Nanobody substitutions against a Campylobacter concisus sel1 repeat family protein

Target, a sel1 repeat family protein from Campylobacter concisus: MALANFIQEELGDEVQSFAINNTLCNKKYAPGCYNVGWMIERTGGDIGEMMEYYERSCKLGYVGGCARAAWLYEGNFNENRYEQVKKDAKKAKQMRKKACELGDKQSC

Starting nanobody, numbered sequentially rather than by an antibody scheme: QVQLVESGGGLVQAGGSLRLSCAASGSILITSSAGWYRQAPGKQRELVAAIKVNGSTNYADSVKGRFTLSRDNAKNTVYLQMNSLKPEDTAVYYCNVKSFREYWGQGTQVTVSS

The predicted pose of the binder on its target:
């Protein structure tokens, strides 16, 4: 019951969470970029910018961004919500290579 | 499901100003790209102004310096401030939101008399 009240107060926190993580991303904190990408994904926002945030997260050294971007570029999904993602095998391989270097053995 | 409510259009004399509003529901606008397009009779719909998730803006050359796009995240609304209006700005103005799907408002008429 107390958690439910805390969750309702966090309904307004999406705007604040976006601002915090985007500021961290702009300061080159890689997990901040990933979190913005994930917020765009979860809310069904702009797909192109979702990919840009995940790619930036990857380039800044966050393995989660690399793996997520690669998965999306490979088209390994069966949900209609991702139908607008343009598949790109070259970018996927680049993201998988970086993820492998960062410790994601599944990408090797 | 995104719903877009446009307001602020109307008839104005050349040199005047109007402020268009587009309030979104069913989606958080801050994670979407949003903006305005316009269509004059007999012409194709054209971009007027857009704001990206990262906050950067893009304007058509014909409106630069006269129009200002802004976003109010707390109200989930984008605005187009149109100053120094000209008769060639006469058009139906459409709010556009790009998310996993692209959404359009119903359009609001702007008429600029000489």
């Amino acid at each position: 019951m107390a958690l439910a009240n805390f969750i309702q107060e966090e309904l307004g926190d999406e705007v604040q969470s976006f601002a915090i993580n985007n500021t961290l991303c702009n300061k080159k904190y890689a997990p901040g970029c990933y979190n913005v990408g994930w917020m765009i994904e979860r809310t069904g926002g702009d797909i192109g910018e979702m990919m840009e945030y995940y790619e930036r997260s990857c380039k800044l050294g966050y393995v989660g961004g690399c793996a997520r971007a690669a998965w999306l570029y490979e088209g390994n999904f069966n949900e209609n919500r991702y139908e607008q993602v343009k598949k790109d095998a070259k970018k996927a391989k680049q993201m998988r290579k970086k993820a492998c270097e960062l410790g994601d053995k599944q990408s090797c | 499901q995104v719903q877009l409510v446009e307001s602020g259009g109307g008839l104005v004399q050349a040199g005047g100003s109007l402020r268009l509003s587009c309030a979104a529901s069913g989606s958080i606008l801050i994670t979407s790209s949003a903006g305005w397009y316009r269509q004059a009779p007999g012409k194709q719909r054209e971009l007027v102004a857009a704001i990206k998730v990262n906050g950067s803006t893009n304007y058509a050359d014909s409106v630069k310096g006269r129009f200002t796009l802004s976003r109010d995240n707390a109200k989930n609304t984008v605005y187009l401030q149109m100053n120094s209006l000209k008769p060639e700005d006469t058009a139906v103005y459409y709010c556009n939101v790009k998310s996993f799907r692209e959404y359009w408002g119903q359009g609001t008429q702007v008429t600029v008399s000489s």

All structures and binding outcomes here come from computation, not from experiment.

1. I30Y+K52N+V53N+K98T is a far poorer predicted binder than the starting nanobody, which remains the template, meaning the best design so far. In the template, I30 (CDR1) rests on target V15 and F18, K52 and V53 (CDR2) meet target E49, and K98 (CDR3) only grazes the target. V53 also covers target F18 and I40, so a polar asparagine may suit it badly, but without a reliable model of the complex no substitution can be singled out.

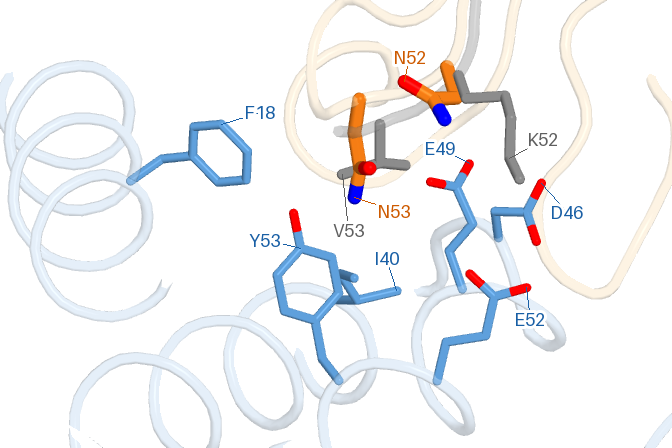
V53N and K52N overlaid on the template's pose near target F18, I40 and E49, with old side chains gray, new ones orange and target residues blue. Here and below, any dashes link polar atoms that lie close in one sampled model; the description keeps to bonds found in a majority of the models.

2. V53L+N54D+S56R+F100N is predicted to bind worse. L53 reaches target Y53, but D54 loses the backbone hydrogen bond to target E49. Binder R56 pairs with target E52 while sitting unfavorably near the target's own R56. In CDR3, N100 keeps the backbone bonds to target G44 and G45 and adds one to Q84, yet gives up E41, M50, R81 and Y82. The losses apparently outweigh the gains.

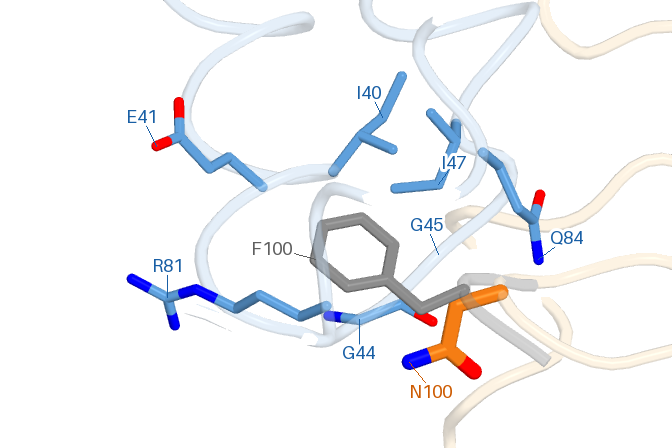
F100N beside target G44, G45, I47, R81 and Q84.

3. S99L alone is predicted to be strongly deleterious, and the complex can no longer be modelled with confidence. The small CDR3 serine lies against target G45, right beside the backbone bonds made by binder residue 100. Leucine is probably too large for such a close approach.

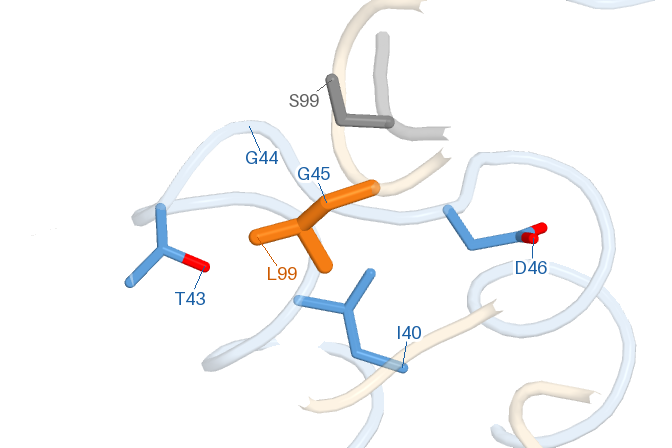
S99L overlaid on the template's pose next to target G44, G45 and D46.

4. F100E is a better predicted binder and becomes the template. Glutamate loses the ring's contacts with target E41, M50 and Y82 but preserves the backbone bonds to G44 and G45 and the packing on I47. It adds a salt bridge to target R81 and a backbone hydrogen bond to Q84. In this background, the charge pair plausibly more than repays the lost surface.

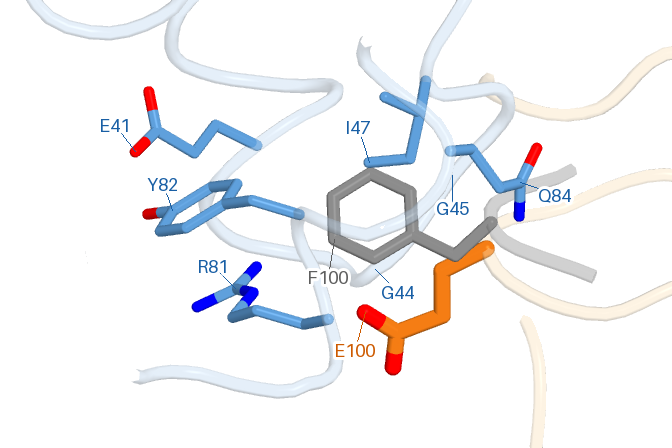
F100E among target E41, I47, R81, Y82 and Q84.

5. I28E+S33Y+V53I+E100D is expected to be a much weaker binder. The template's I28 touches target L11, S33 hydrogen bonds to target D46 and E49, and V53 covers target F18 and I40. A charge at 28, a ring at 33, extra bulk at 53 or a shorter reach toward target R81 could each hurt, but there is no dependable pose to tell them apart.

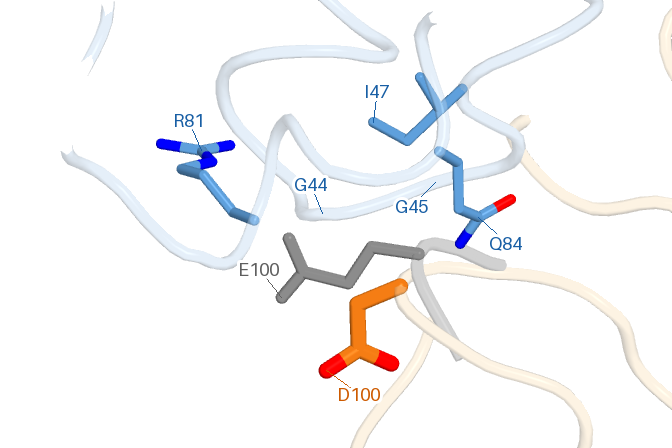
E100D overlaid on the template's pose near target I47, R81 and Q84.

6. I30V+S33T+N54R+S99V is predicted to bind far worse. V30 keeps target F18 but loses V15, and T33 bonds only to target D46. R54 trades a backbone bond for salt bridges to target E49 and E52, while binder K52 loses its own bridge to E52. V99 presses on target G44 as well as G45, and binder E100 loses its backbone bond to G44. That suggests crowding at 99, although the substitution is not isolated.

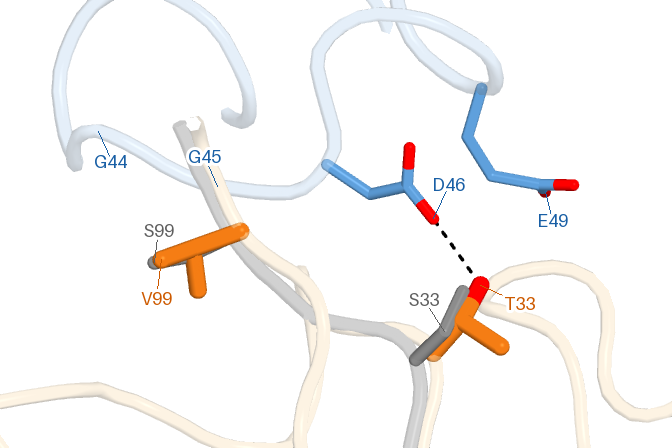
S99V and S33T with target G44, G45, D46 and E49.

7. N54S is predicted to be neutral and is not kept. Serine retains the backbone hydrogen bond to target E49 and gives up the packing on target Y53, so that side-chain contact seems to be worth little.

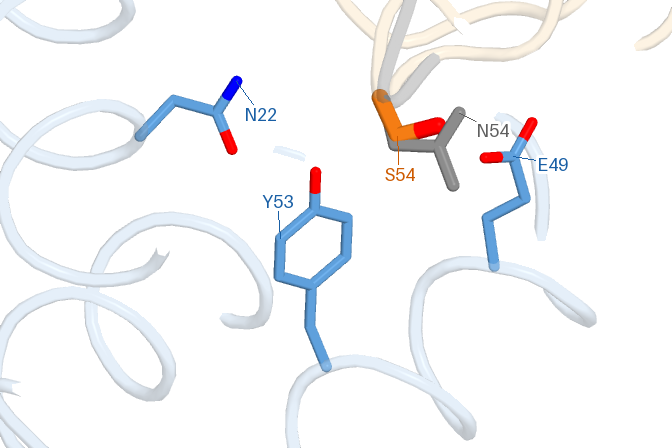
N54S near target N22, E49 and Y53.

8. I28Y+S33T is expected to be a stronger binder, and both substitutions enter the template. Where isoleucine touched only target L11, tyrosine spreads over L11, E14 and T43 and hydrogen bonds to E10. T33 holds target D46 but releases E49, and binder N54 also loses its bond to E49. The ring's broader coverage is a plausible source of the gain, though the two changes are not separated.

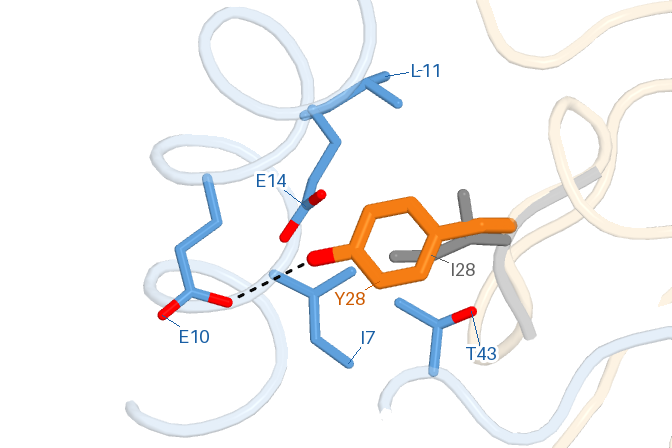
I28Y against target E10, L11, E14 and T43.

9. S32L+S99A is a much poorer predicted binder. S32 in CDR1 only brushed target G45 and D46, whereas L32 packs against G45, as does A99. Binder E100 loses its backbone bonds to both G44 and G45, suggesting that the altered packing pushes CDR3 off this target loop.

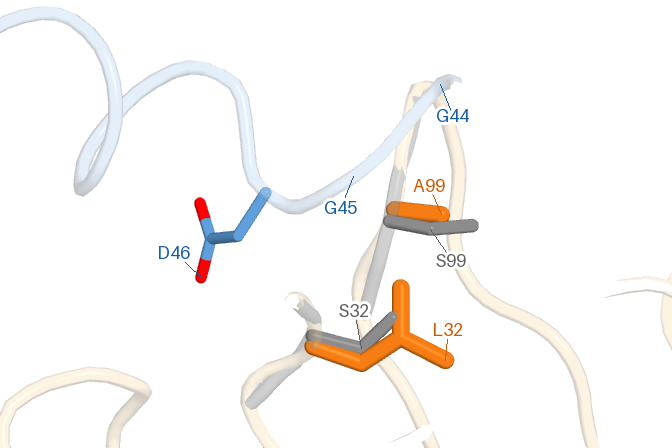
S99A and S32L beside target G44, G45 and D46.

10. S99A by itself is predicted to be neutral, so the template keeps serine. Alanine sits on target G45 just as serine does, implying that small size matters more than the hydroxyl. It also points to S32L, alone or in combination with alanine, as the problem in the previous candidate.

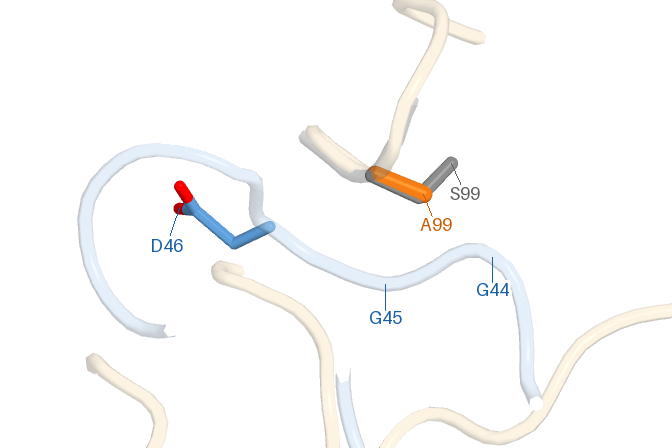
S99A next to target G44, G45 and D46.

11. Y28F is predicted to bind about as well as the template, and tyrosine stays. Phenylalanine cannot hydrogen bond to target E10 but still covers L11, E14 and T43. The ring, rather than its hydroxyl, therefore appears to be the useful part.

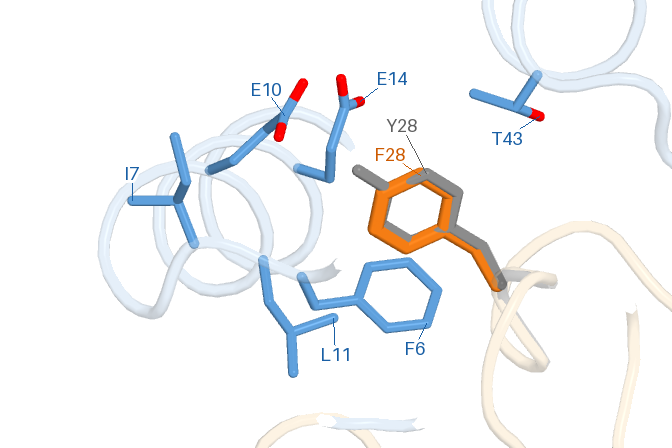
Y28F near target E10, L11, E14 and T43.

12. K52R+V53I+K98N+S99D is predicted to be severely deleterious. In the template, K52 forms salt bridges with target E49 and E52, V53 fills the F18/I40 patch, and K98 scarcely meets the target. Aspartate at 99 would put a negative charge against target G45 and near D46, a reasonable suspect, but the lack of a trustworthy pose leaves the cause open.

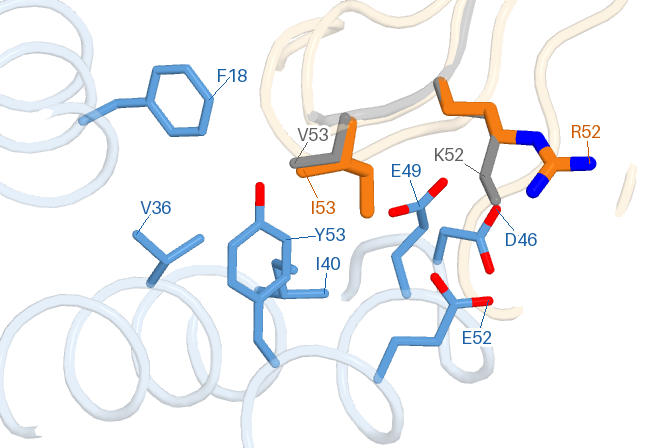
V53I and K52R overlaid on the template's pose near target F18, I40, E49 and E52.

13. Y28R+T31I+T33N+E100Y is expected to be a far weaker binder and yields no convincing complex. It removes the ring over target L11, alters the hydrogen-bonding partner of target D46 and drops the salt bridge to R81. Binder T31 packs on target M39 and I40 and hydrogen bonds to T43, a bond that an isoleucine side chain cannot make. Any of these changes could contribute.

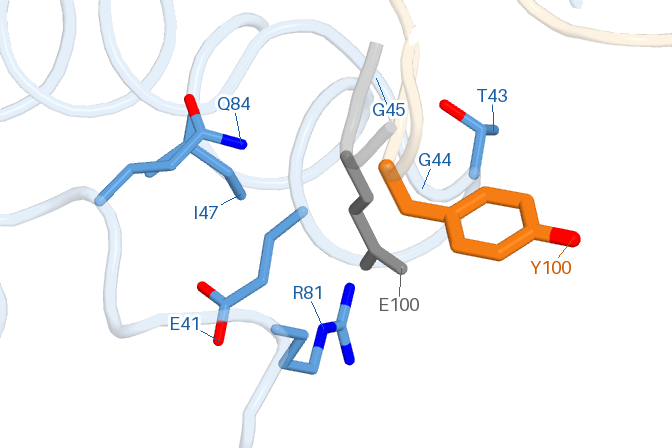
E100Y overlaid on the template's pose near target G44, I47, R81 and Q84.

14. S27K+I30V+N54S+E100F is predicted to bind better and is carried forward whole. S27 had no stable contact, whereas K27 hydrogen bonds to the backbone of target G44. V30 keeps target F18 without V15, and S54 restores the backbone bond to target E49. F100 forgoes the salt bridge but packs on target G44, G45, I47 and R81 with its backbone bonds intact. Since F100E was favorable earlier, either the other substitutions carry this gain or the preference at 100 depends on the background.

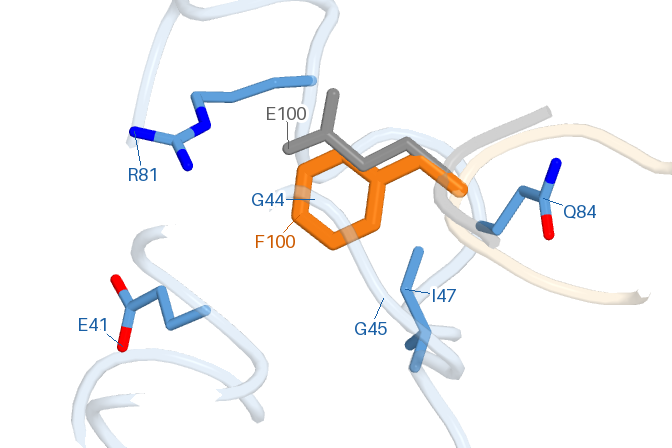
E100F among target G44, G45, I47, R81 and Q84.

15. V53W+F100Q is a far poorer predicted binder, and its placement on the target is uncertain. The template's V53 nestles among target F18, I40, E49 and Y53, where tryptophan may simply not fit. Glutamine at 100 offers neither a ring nor a negative charge to target R81, so both substitutions are suspect.

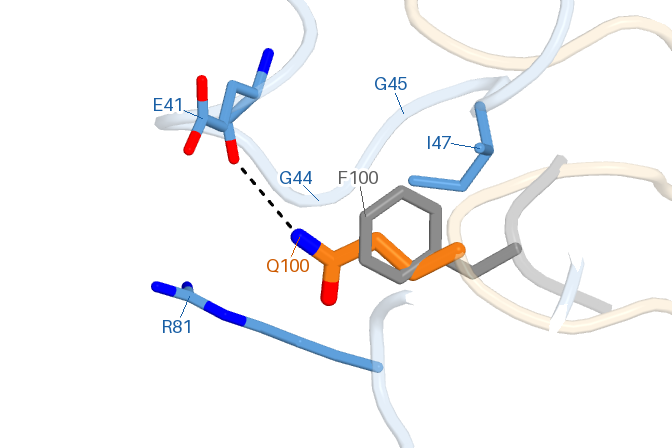
F100Q near target G44, G45, I47 and R81.

16. T31Y+V53F is predicted to bind much worse. Y31 adds packing on target E14 and F18 and hydrogen bonds to E14, but loses threonine's bond to T43. F53 extends to target V36. Meanwhile binder K52 and S54 lose their contacts with target E49, and F100 shifts toward target E41 and M50 and loses its bond to Q84. The two rings may touch more surface at the price of unseating their neighbors.

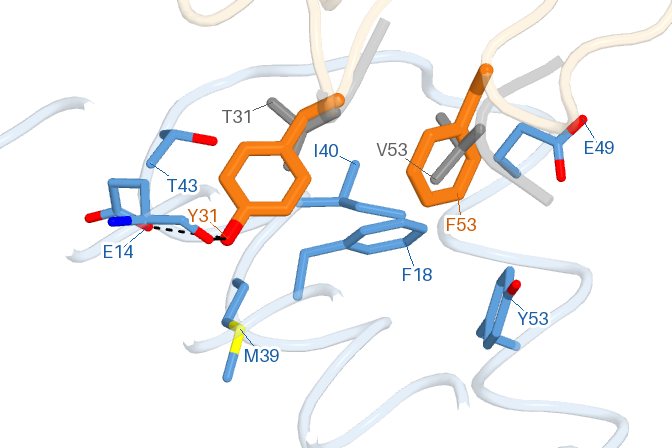
T31Y and V53F around target E14, F18, I40, T43 and E49.

17. S99G+F100N is expected to be a weaker binder. Glycine only skims target G45, and asparagine keeps the backbone bonds but no longer packs on target G45 or R81. Binder K52 gains salt bridges to target E49 and E52, apparently too little to offset the thinner CDR3 packing.

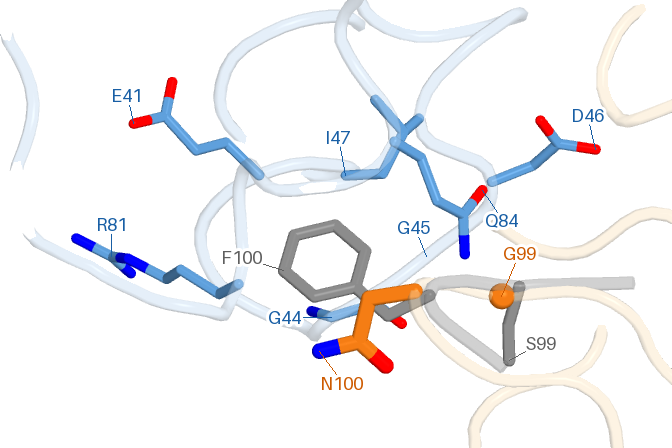
F100N and S99G with target G44, G45, I47 and R81.

18. K52E+R101L is predicted to be strongly deleterious. Binder residue 101 makes only glancing contact with target Q84 before and after. Glutamate at 52, however, places a negative charge beside target E49, and binder V53 loses its packing on target Y53. Repulsion is the likeliest explanation, though K52E is not tested alone.

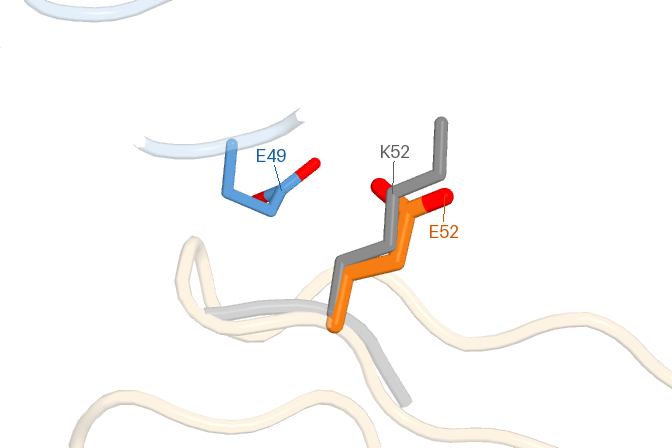
K52E facing target E49.

The best design overall is candidate 14, which carries S27K+I28Y+I30V+S33T+N54S relative to the start. It is predicted to bind far better than the starting nanobody, with a confidently modelled interface.

Final nanobody: QVQLVESGGGLVQAGGSLRLSCAASGKYLVTSTAGWYRQAPGKQRELVAAIKVSGSTNYADSVKGRFTLSRDNAKNTVYLQMNSLKPEDTAVYYCNVKSFREYWGQGTQVTVSS

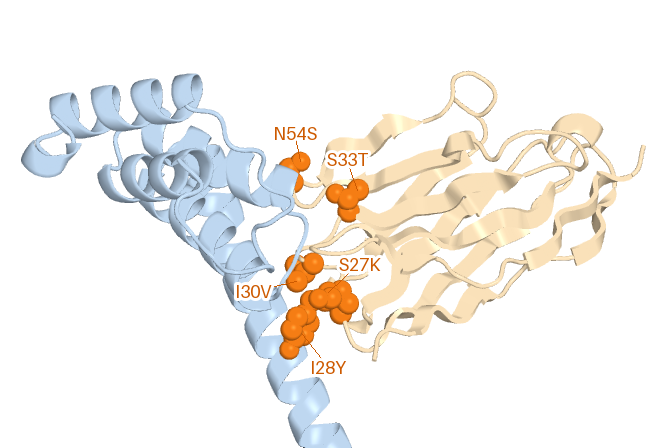
The whole final complex, with the target pale blue, the binder pale orange and the side chains that differ from the start as orange spheres.

The predictions favor a binder that grips the backbone of the target's G44 to D46 loop and covers the helices beside it. Binder T31 and residue 100 supply the backbone-to-backbone bonds, supported by K27 and by serine or threonine at 33. Position 99 should be small, serine or alanine, and serine is the safer choice at 32. Position 100 works as phenylalanine packing on target I47 and R81, or as glutamate pairing with R81.

On the helices, the models favor an aromatic ring at binder 28 over target L11, E14 and T43, and compact side chains at 30, 31 and 53 against target F18, M39 and I40. Near target E49 they favor lysine at 52 and backbone hydrogen bonds from 53 and 54. Avoid bulk at 99 and, on less direct evidence, bulk at 32, large rings at 31 and 53, and an acid at 52. Extra contacts are not expected to help when they displace the backbone bonds.